# Designing a nanobody against a STAS domain-containing protein

Target, a STAS domain-containing protein from Ignavibacteria: MSEDFTIISELNNNILVLKTNGYINNTGGEKIAQEFSKHQDSVKKVVIDLEKSNVVNSIGISYLLEIVESLNESGGKLFFTNLDPTIEKTFQIMGIFQFAEKTDSIDSVVG

Starting nanobody, numbered sequentially along the chain: EVQLQASGGGLVQPGGSLRLSCAASGIRSKHYMMSWYRQAPGKQREVVATILKSAIARYQDSVEGRFTISRDMAKNTVYLQMNSLKPEDTAVYFCNARIFEGPFDDYWGQGTQVTVSS

The two are predicted to dock like this:
Amino acid sequence: MSEDFTIISELNNNILVLKTNGYINNTGGEKIAQEFSKHQDSVKKVVIDLEKSNVVNSIGISYLLEIVESLNESGGKLFFTNLDPTIEKTFQIMGIFQFAEKTDSIDSVVG
Amino acid sequence: EVQLQASGGGLVQPGGSLRLSCAASGIRSKHYMMSWYRQAPGKQREVVATILKSAIARYQDSVEGRFTISRDMAKNTVYLQMNSLKPEDTAVYFCNARIFEGPFDDYWGQGTQVTVSS
């Protein structure tokens, strides 16, 4: 029983949706990156749904930046939705929103 | 210890160009971003441009198309090429390294003054 962090991936209209549950630290960030890597050649838009992830650290953020760099290399984009206010403030302070966007819904990303 | 040495500021006429340099040492993390910030008198410090290790860059709207951030990995140096300078670009410019290894860590170089005046 080694996993407290879980991730559900869904492919919807060429958008990869990653629904995370748990702490986005070294372990959580790595699992997000691994799940992204399974699809990275087939998608340009990724949405990370943070409804069940309300804590992040800087190492976790570094894994999110790796996804940003991969997506930008192919002309793609990373989005976040359902951010806890604390997470949103942290992302703003750390500069994540210079490279990724918030979205209110997956439908607004389809396009 | 992380150290950043910024240079290249000066006085130029509107429409002129300057190139800022930021020599970095002591960064041991593989995950960091480098930025140029500026602070005009009486204003808050604001980000001008940011570059990731893969060289992907982002710019403040007011400088996009005029400024270019770049890096030389062999020299551990980040540059800001500033073209078509305007009086509103007058500020002290600061180099920043943001390192993602533990508690959030920002490192700052000393400022270099850029003055755009006719």

All structures here were predicted, and every effect came from comparing computed interfaces rather than from measurement.

## CDR2 and the base of CDR3

The first design was the mutant I56→L/R98→L, and its predicted target binding was preserved. In CDR2, L56 still lay against the target's N72 and F99 but left E69. In CDR3, L98 stayed on the target's M94 without arginine's hydrogen bonds to the I93 and M94 backbone. Binder F104 also picked up target N57, S58 and I61. With no net gain, the starting nanobody remained the parent sequence.

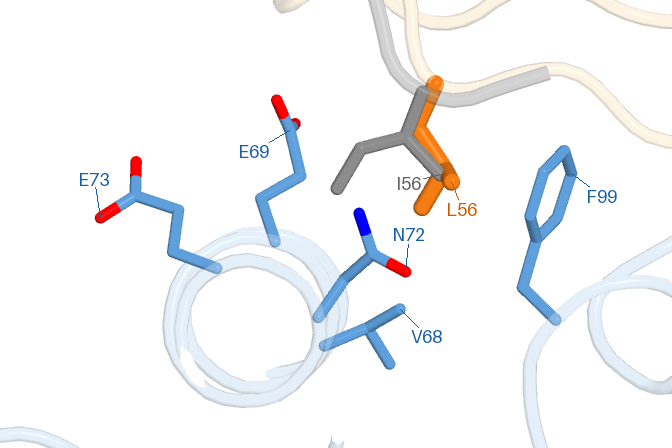
I56→L near target E69, N72 and F99, with the old side chain gray, the new one orange and target residues blue. Dashes in these pictures mark polar contacts in a single prediction; the text counts only contacts that most of the models share.

Looking at R98→L alone, the predicted binding verdict was unfavorable. Leucine again touched the target's M94, but it had neither a charge nor a side-chain donor to offer the backbone carbonyls of I93 and M94. That suggested a hydrocarbon was a poor match for this spot, and the replacement was dropped.

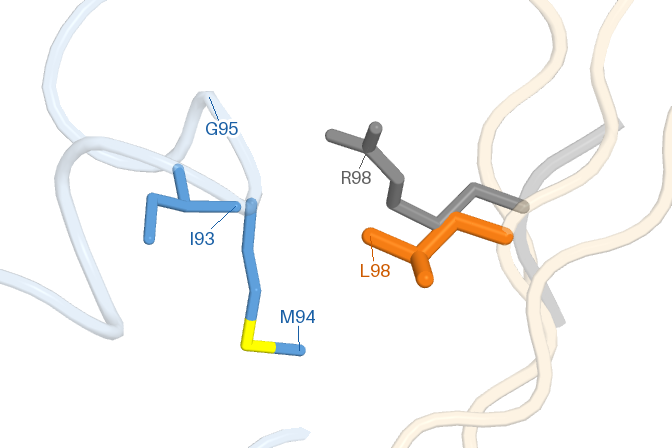
R98→L beside target I93, M94 and G95.

For L52→F/S54→N in CDR2, the computed binding outlook was likely negative. In the parent sequence, L52 rested on the target's E69 and F99, while S54 hydrogen-bonded to E69 through both backbone and side chain. The variant could not be placed reliably on the target, so there were no new contacts to interpret. Both residues grew, which may have crowded the site, and neither was kept.

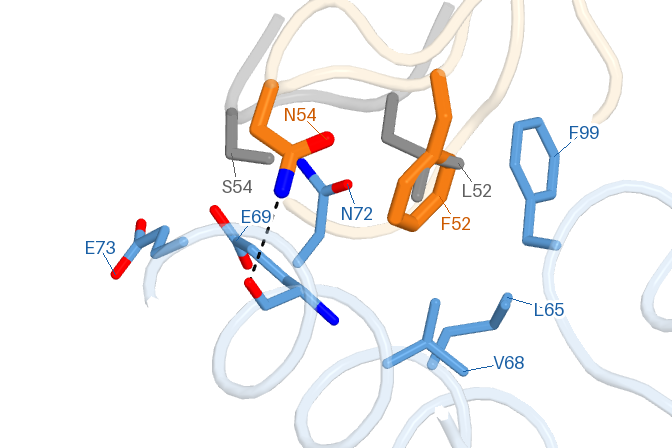
L52→F/S54→N with target L65, E69 and F99.

## The CDR3 loop and neighboring CDRs

For the G102→E variant, predicted binding probably improved. Glycine had offered only a backbone hydrogen bond to the target's S58. Glutamate lay against N57 and I59 and bonded to both the backbone and side chain of S58, plausibly because a carboxylate suits the free NH groups at the start of a helix. Binder E101 and F104 also engaged S58, although H31 lost its bond to target E66 and R98 its bond to target M94. This became the parent sequence.

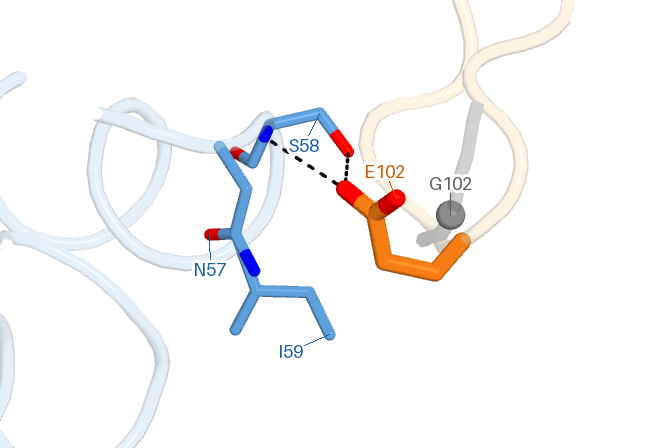
G102→E beside target N57, S58 and I59.

Mutant I56→L, now tested alone, showed enhanced binding in the model and was carried forward. Leucine held on to the target's N72 and F99 and gave up E69, so the contacts did not explain the gain. Moving the branch point away from the backbone may simply have given a more comfortable fit.

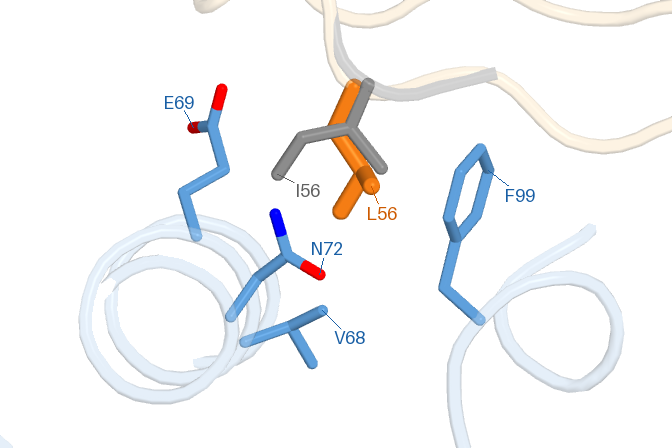
I56→L among target V68, E69, N72 and F99.

Looking at R98→K, the computed verdict was favorable, and lysine joined the parent sequence. Arginine's remaining hydrogen bond, to the backbone of target I93, gave way to lysine packing against M94, while binder M33 regained target L65. Leucine had also touched M94 yet fared worse, so my inference is that this position benefits from a flexible chain with a positive tip, even without a steady hydrogen bond.

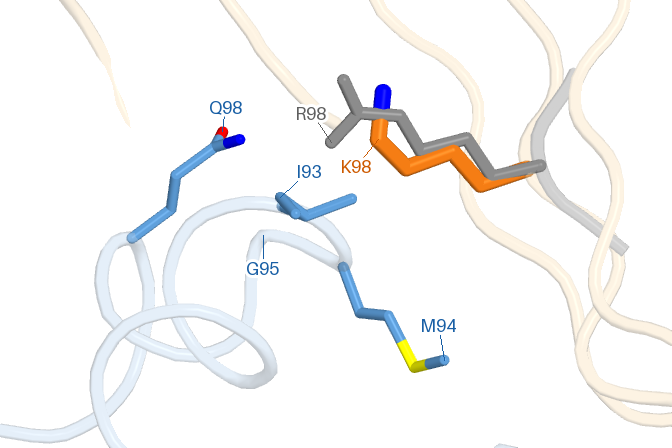
R98→K near target I93, M94, G95 and Q98.

The modelled binding outlook for K30→H was likely neutral. Neither lysine nor histidine at this CDR1 position made lasting contact with the target, which probably explained why the charge and shape mattered so little. K30 stayed.

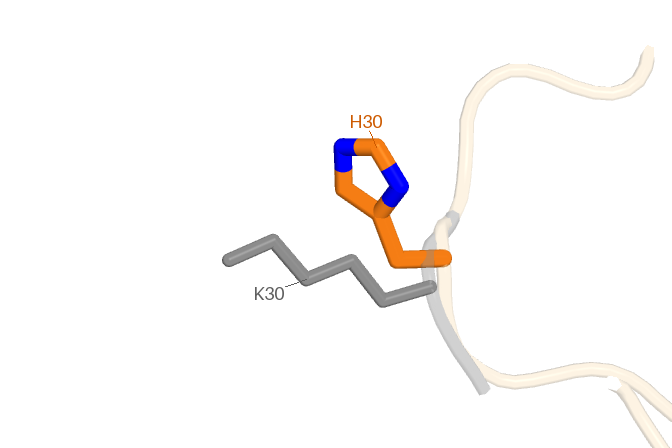
K30→H, with no target residue close enough to be drawn.

For the L52→Y/E102→Y variant, predicted binding deteriorated sharply. Y52 sat on the target's L65 instead of E69 and F99, and binder S54 lost its whole grip on E69. Binder K53 formed a salt bridge to E69 and L56 reached target V68, but R58 came near the like-charged target K77. In CDR3, Y102 kept none of glutamate's contacts with target N57, S58 and I59. Both sites were disrupted, so the blame could not be divided, and the pair was discarded.

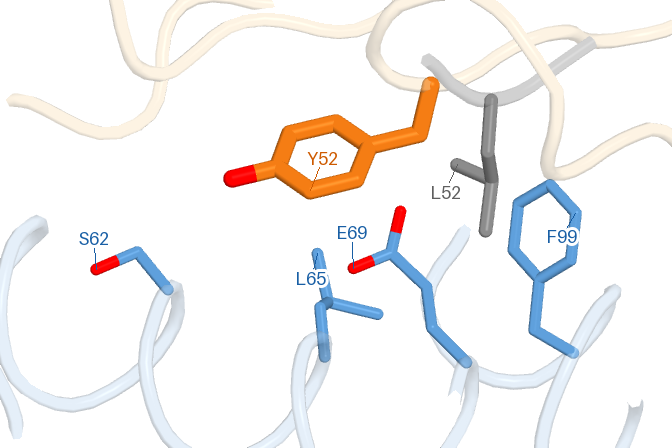
L52→Y near target S62, L65, E69 and F99.

Mutant A57→F/E102→S had diminished predicted binding and was set aside. Binder position 57 only grazed the target's F99, whether it held alanine or phenylalanine. S102 still touched target I59 but lost N57 and the hydrogen bonds to S58, and binder S54 lost its backbone bond to target E69. The short, uncharged serine looked the likelier culprit, though neither replacement was tested alone.

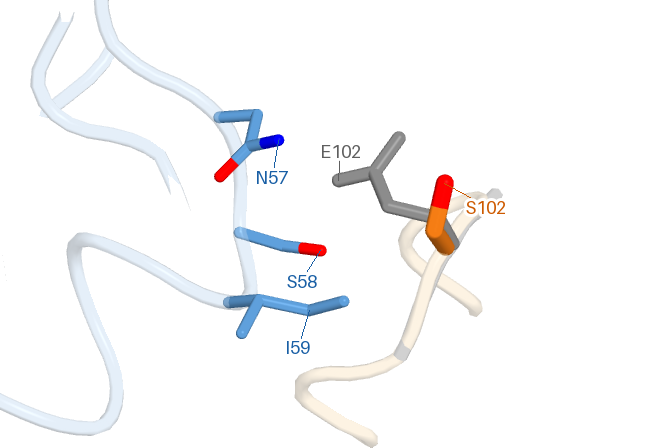
E102→S beside target N57, S58 and I59.

## CDR1 and CDR2 along the target's helices

Looking at L56→F, the predicted verdict was neutral. The ring kept leucine's contacts with the target's N72 and F99 and extended to V68. There seemed to be room for a larger hydrophobe here, but the extra contact brought no clear benefit, and the parent sequence retained L56.

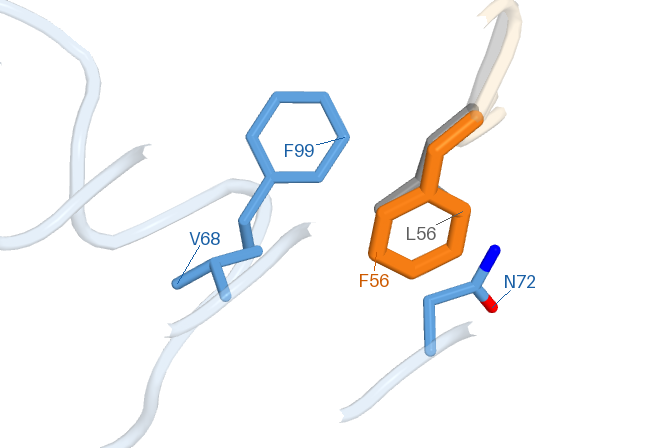
L56→F against target V68, N72 and F99.

For H31→R/K53→R, the computed binding outlook was likely positive, and both arginines entered the parent sequence. In CDR1, R31 touched the target's S62 as histidine had, and in CDR2, R53 merely brushed target E69 as lysine had. The contacts therefore gave no explanation. Attraction to the acidic E66 and E69 on that target helix was plausible, but neither replacement could be credited individually.

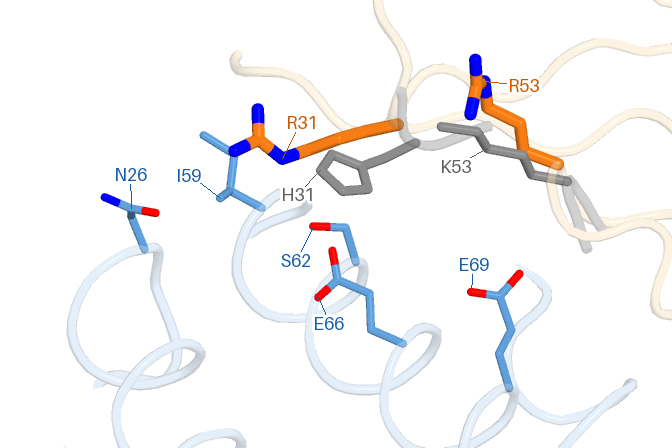
H31→R/K53→R near target S62, E66 and E69.

For the L52→A/L56→Y variant, modelled binding deteriorated greatly, and the parent sequence stood. A52 still touched the target's E69 but no longer reached F99. Y56 contacted target N72 and F99 but not E69, which L56 touched in this parent sequence, and binder M33 lost target L65. Since a ring at 56 had been tolerated, I suspected a gap left by alanine, although tyrosine's hydroxyl could also have contributed.

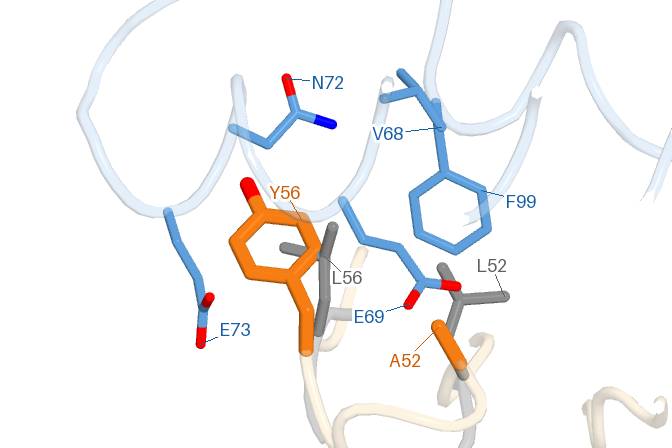
L52→A/L56→Y with target V68, E69, N72 and F99.

## Around the target's S58, M94 and F99

Mutant F100→V showed greatly diminished binding in the prediction and was not kept. Valine at this CDR3 position touched the same target residues as phenylalanine, namely S58, I61, S62, L65 and M94, but presumably filled far less of the space between them. Binder M33 also lost target F99, and E102's bonding to target S58 rearranged. A new salt bridge from binder R31 to target E66 and a hydrogen bond from binder R58 to target N72 did not compensate.

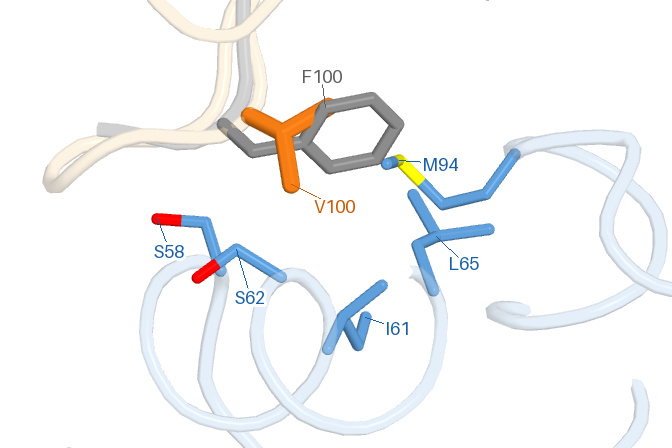
F100→V surrounded by target S58, I61, S62, L65 and M94.

Looking at T50→I in CDR2, the predicted verdict was unfavorable. Isoleucine still lay against the target's Q98 and F99 but lacked the hydroxyl that had bonded to Q98. Binder framework residue V47 also lost Q98, and F100 lost target S62. The small polar threonine apparently suited the glutamine better than extra hydrophobic bulk did, so T50 stayed.

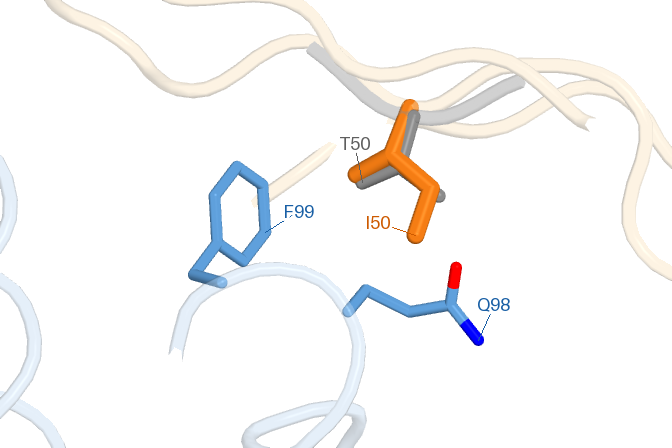
T50→I next to target Q98 and F99.

The computed outlook for the reversion E102→G was likely negative. Glutamate's packing on the target's N57 and I59 and its side-chain bonding to S58 shrank to a backbone bond with S58. Binder R31 gained a salt bridge to target E66, and F104 reached target N57 and I61, but these were not enough. Glutamate had now outperformed glycine in two backgrounds and was retained.

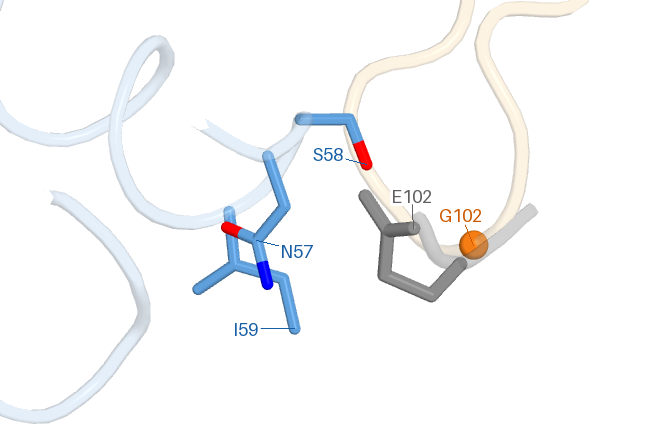
E102→G beside target N57, S58 and I59.

## CDR2 and CDR1 around the target's E69

For the L52→Q variant, predicted binding probably deteriorated. Glutamine touched the target's E69 and F99 just as leucine had, and binder R58 even gained a hydrogen bond to target N72. No lost contact accounted for the decline, but a polar amide was probably a poorer partner for the F99 ring. The parent sequence kept L52.

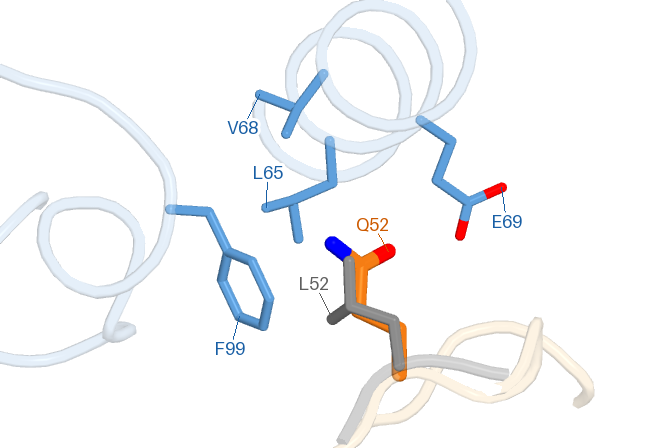
L52→Q near target L65, E69 and F99.

Mutant R58→G preserved the modelled binding and was not adopted. Arginine at this CDR2 position had rested on the target's F99, whereas glycine only skimmed Q98 and F99. Binder M33 moved from target L65 and F99 to M94, and R31 left target S62. In the framework, Y37 bonded to the backbone of target I93 and V47 met target G95. This shift may have offset the missing side chain.

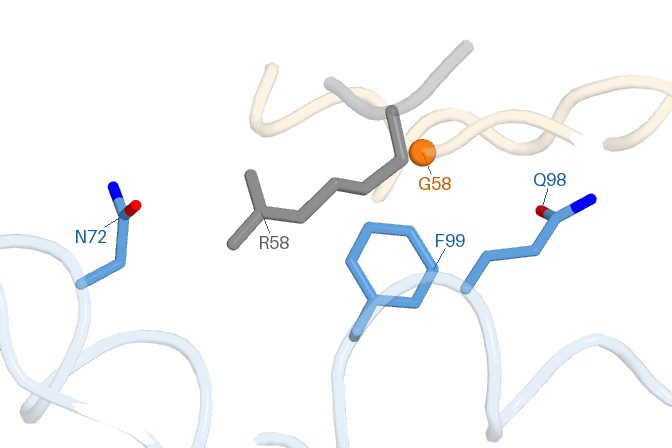
R58→G near target N72, Q98 and F99.

Looking at R31→D/L56→F, the computed verdict was unfavorable, and the pair was dropped. D31 lost arginine's contact with the target's S62, while F56 added V68 to leucine's target contacts. Binder V47 lost target Q98, F100 lost target S62, and R58 approached the like-charged target K77. L56→F had been neutral in an earlier parent sequence, which pointed toward the aspartate, perhaps repelled by target E66, without proving it.

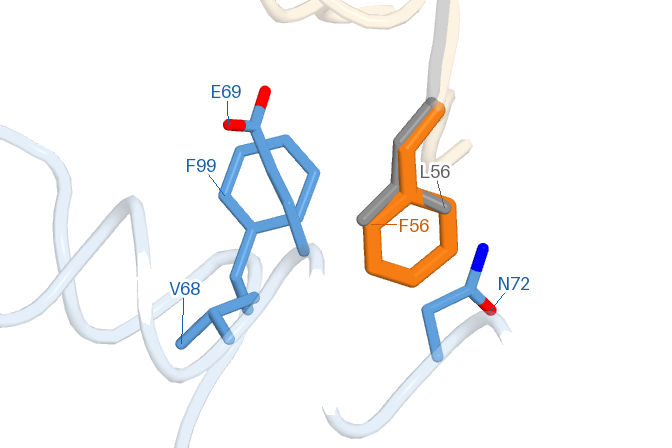
L56→F among target V68, E69, N72 and F99.

## The whole interface

The best design carried H31→R/K53→R/I56→L/R98→K/G102→E. It had a confidently modelled interface and was predicted to bind far better than the starting nanobody.

Its sequence was: EVQLQASGGGLVQPGGSLRLSCAASGIRSKRYMMSWYRQAPGKQREVVATILRSALARYQDSVEGRFTISRDMAKNTVYLQMNSLKPEDTAVYFCNAKIFEEPFDDYWGQGTQVTVSS

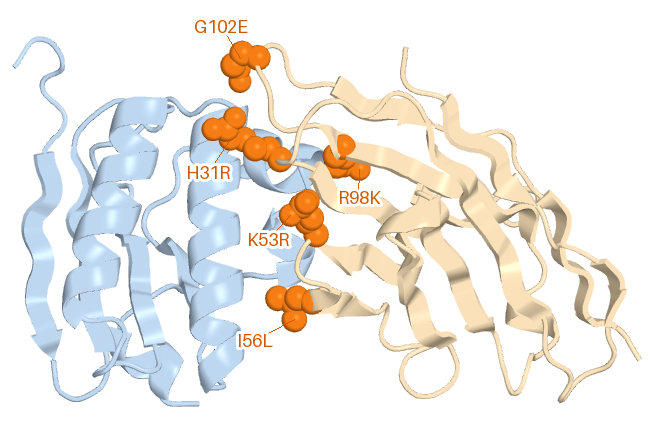
The final complex, with the target pale blue, the binder pale orange and side chains that differ from the start as orange spheres.

In CDR3, the predictions favored a large aromatic side chain at 100 to fill the space among target S58, I61, S62, L65 and M94. They also favored glutamate at 102 to hydrogen-bond with target S58, and lysine at 98 beside target M94.

In CDR2, they favored a small hydroxyl-bearing residue at 50 for target Q98, and leucines at 52 and 56 against target F99, with phenylalanine tolerated at 56. S54 supplied hydrogen bonding to target E69, though it was never varied alone. Arginines at 31 and 53, near the target's acidic helix face, were favored as a pair, while binder positions 30 and 58 each tolerated the one replacement tried.

The predictions argued against shrinking binder F100, removing the carboxylate at 102, or putting a purely hydrophobic side chain at 50 or 98. Every design that replaced L52 fared worse, although only glutamine was tested alone, and an acid at 31 was also suspect. Added salt bridges or hydrogen bonds elsewhere did not rescue designs that gave up the fit at binder positions 52, 100 or 102.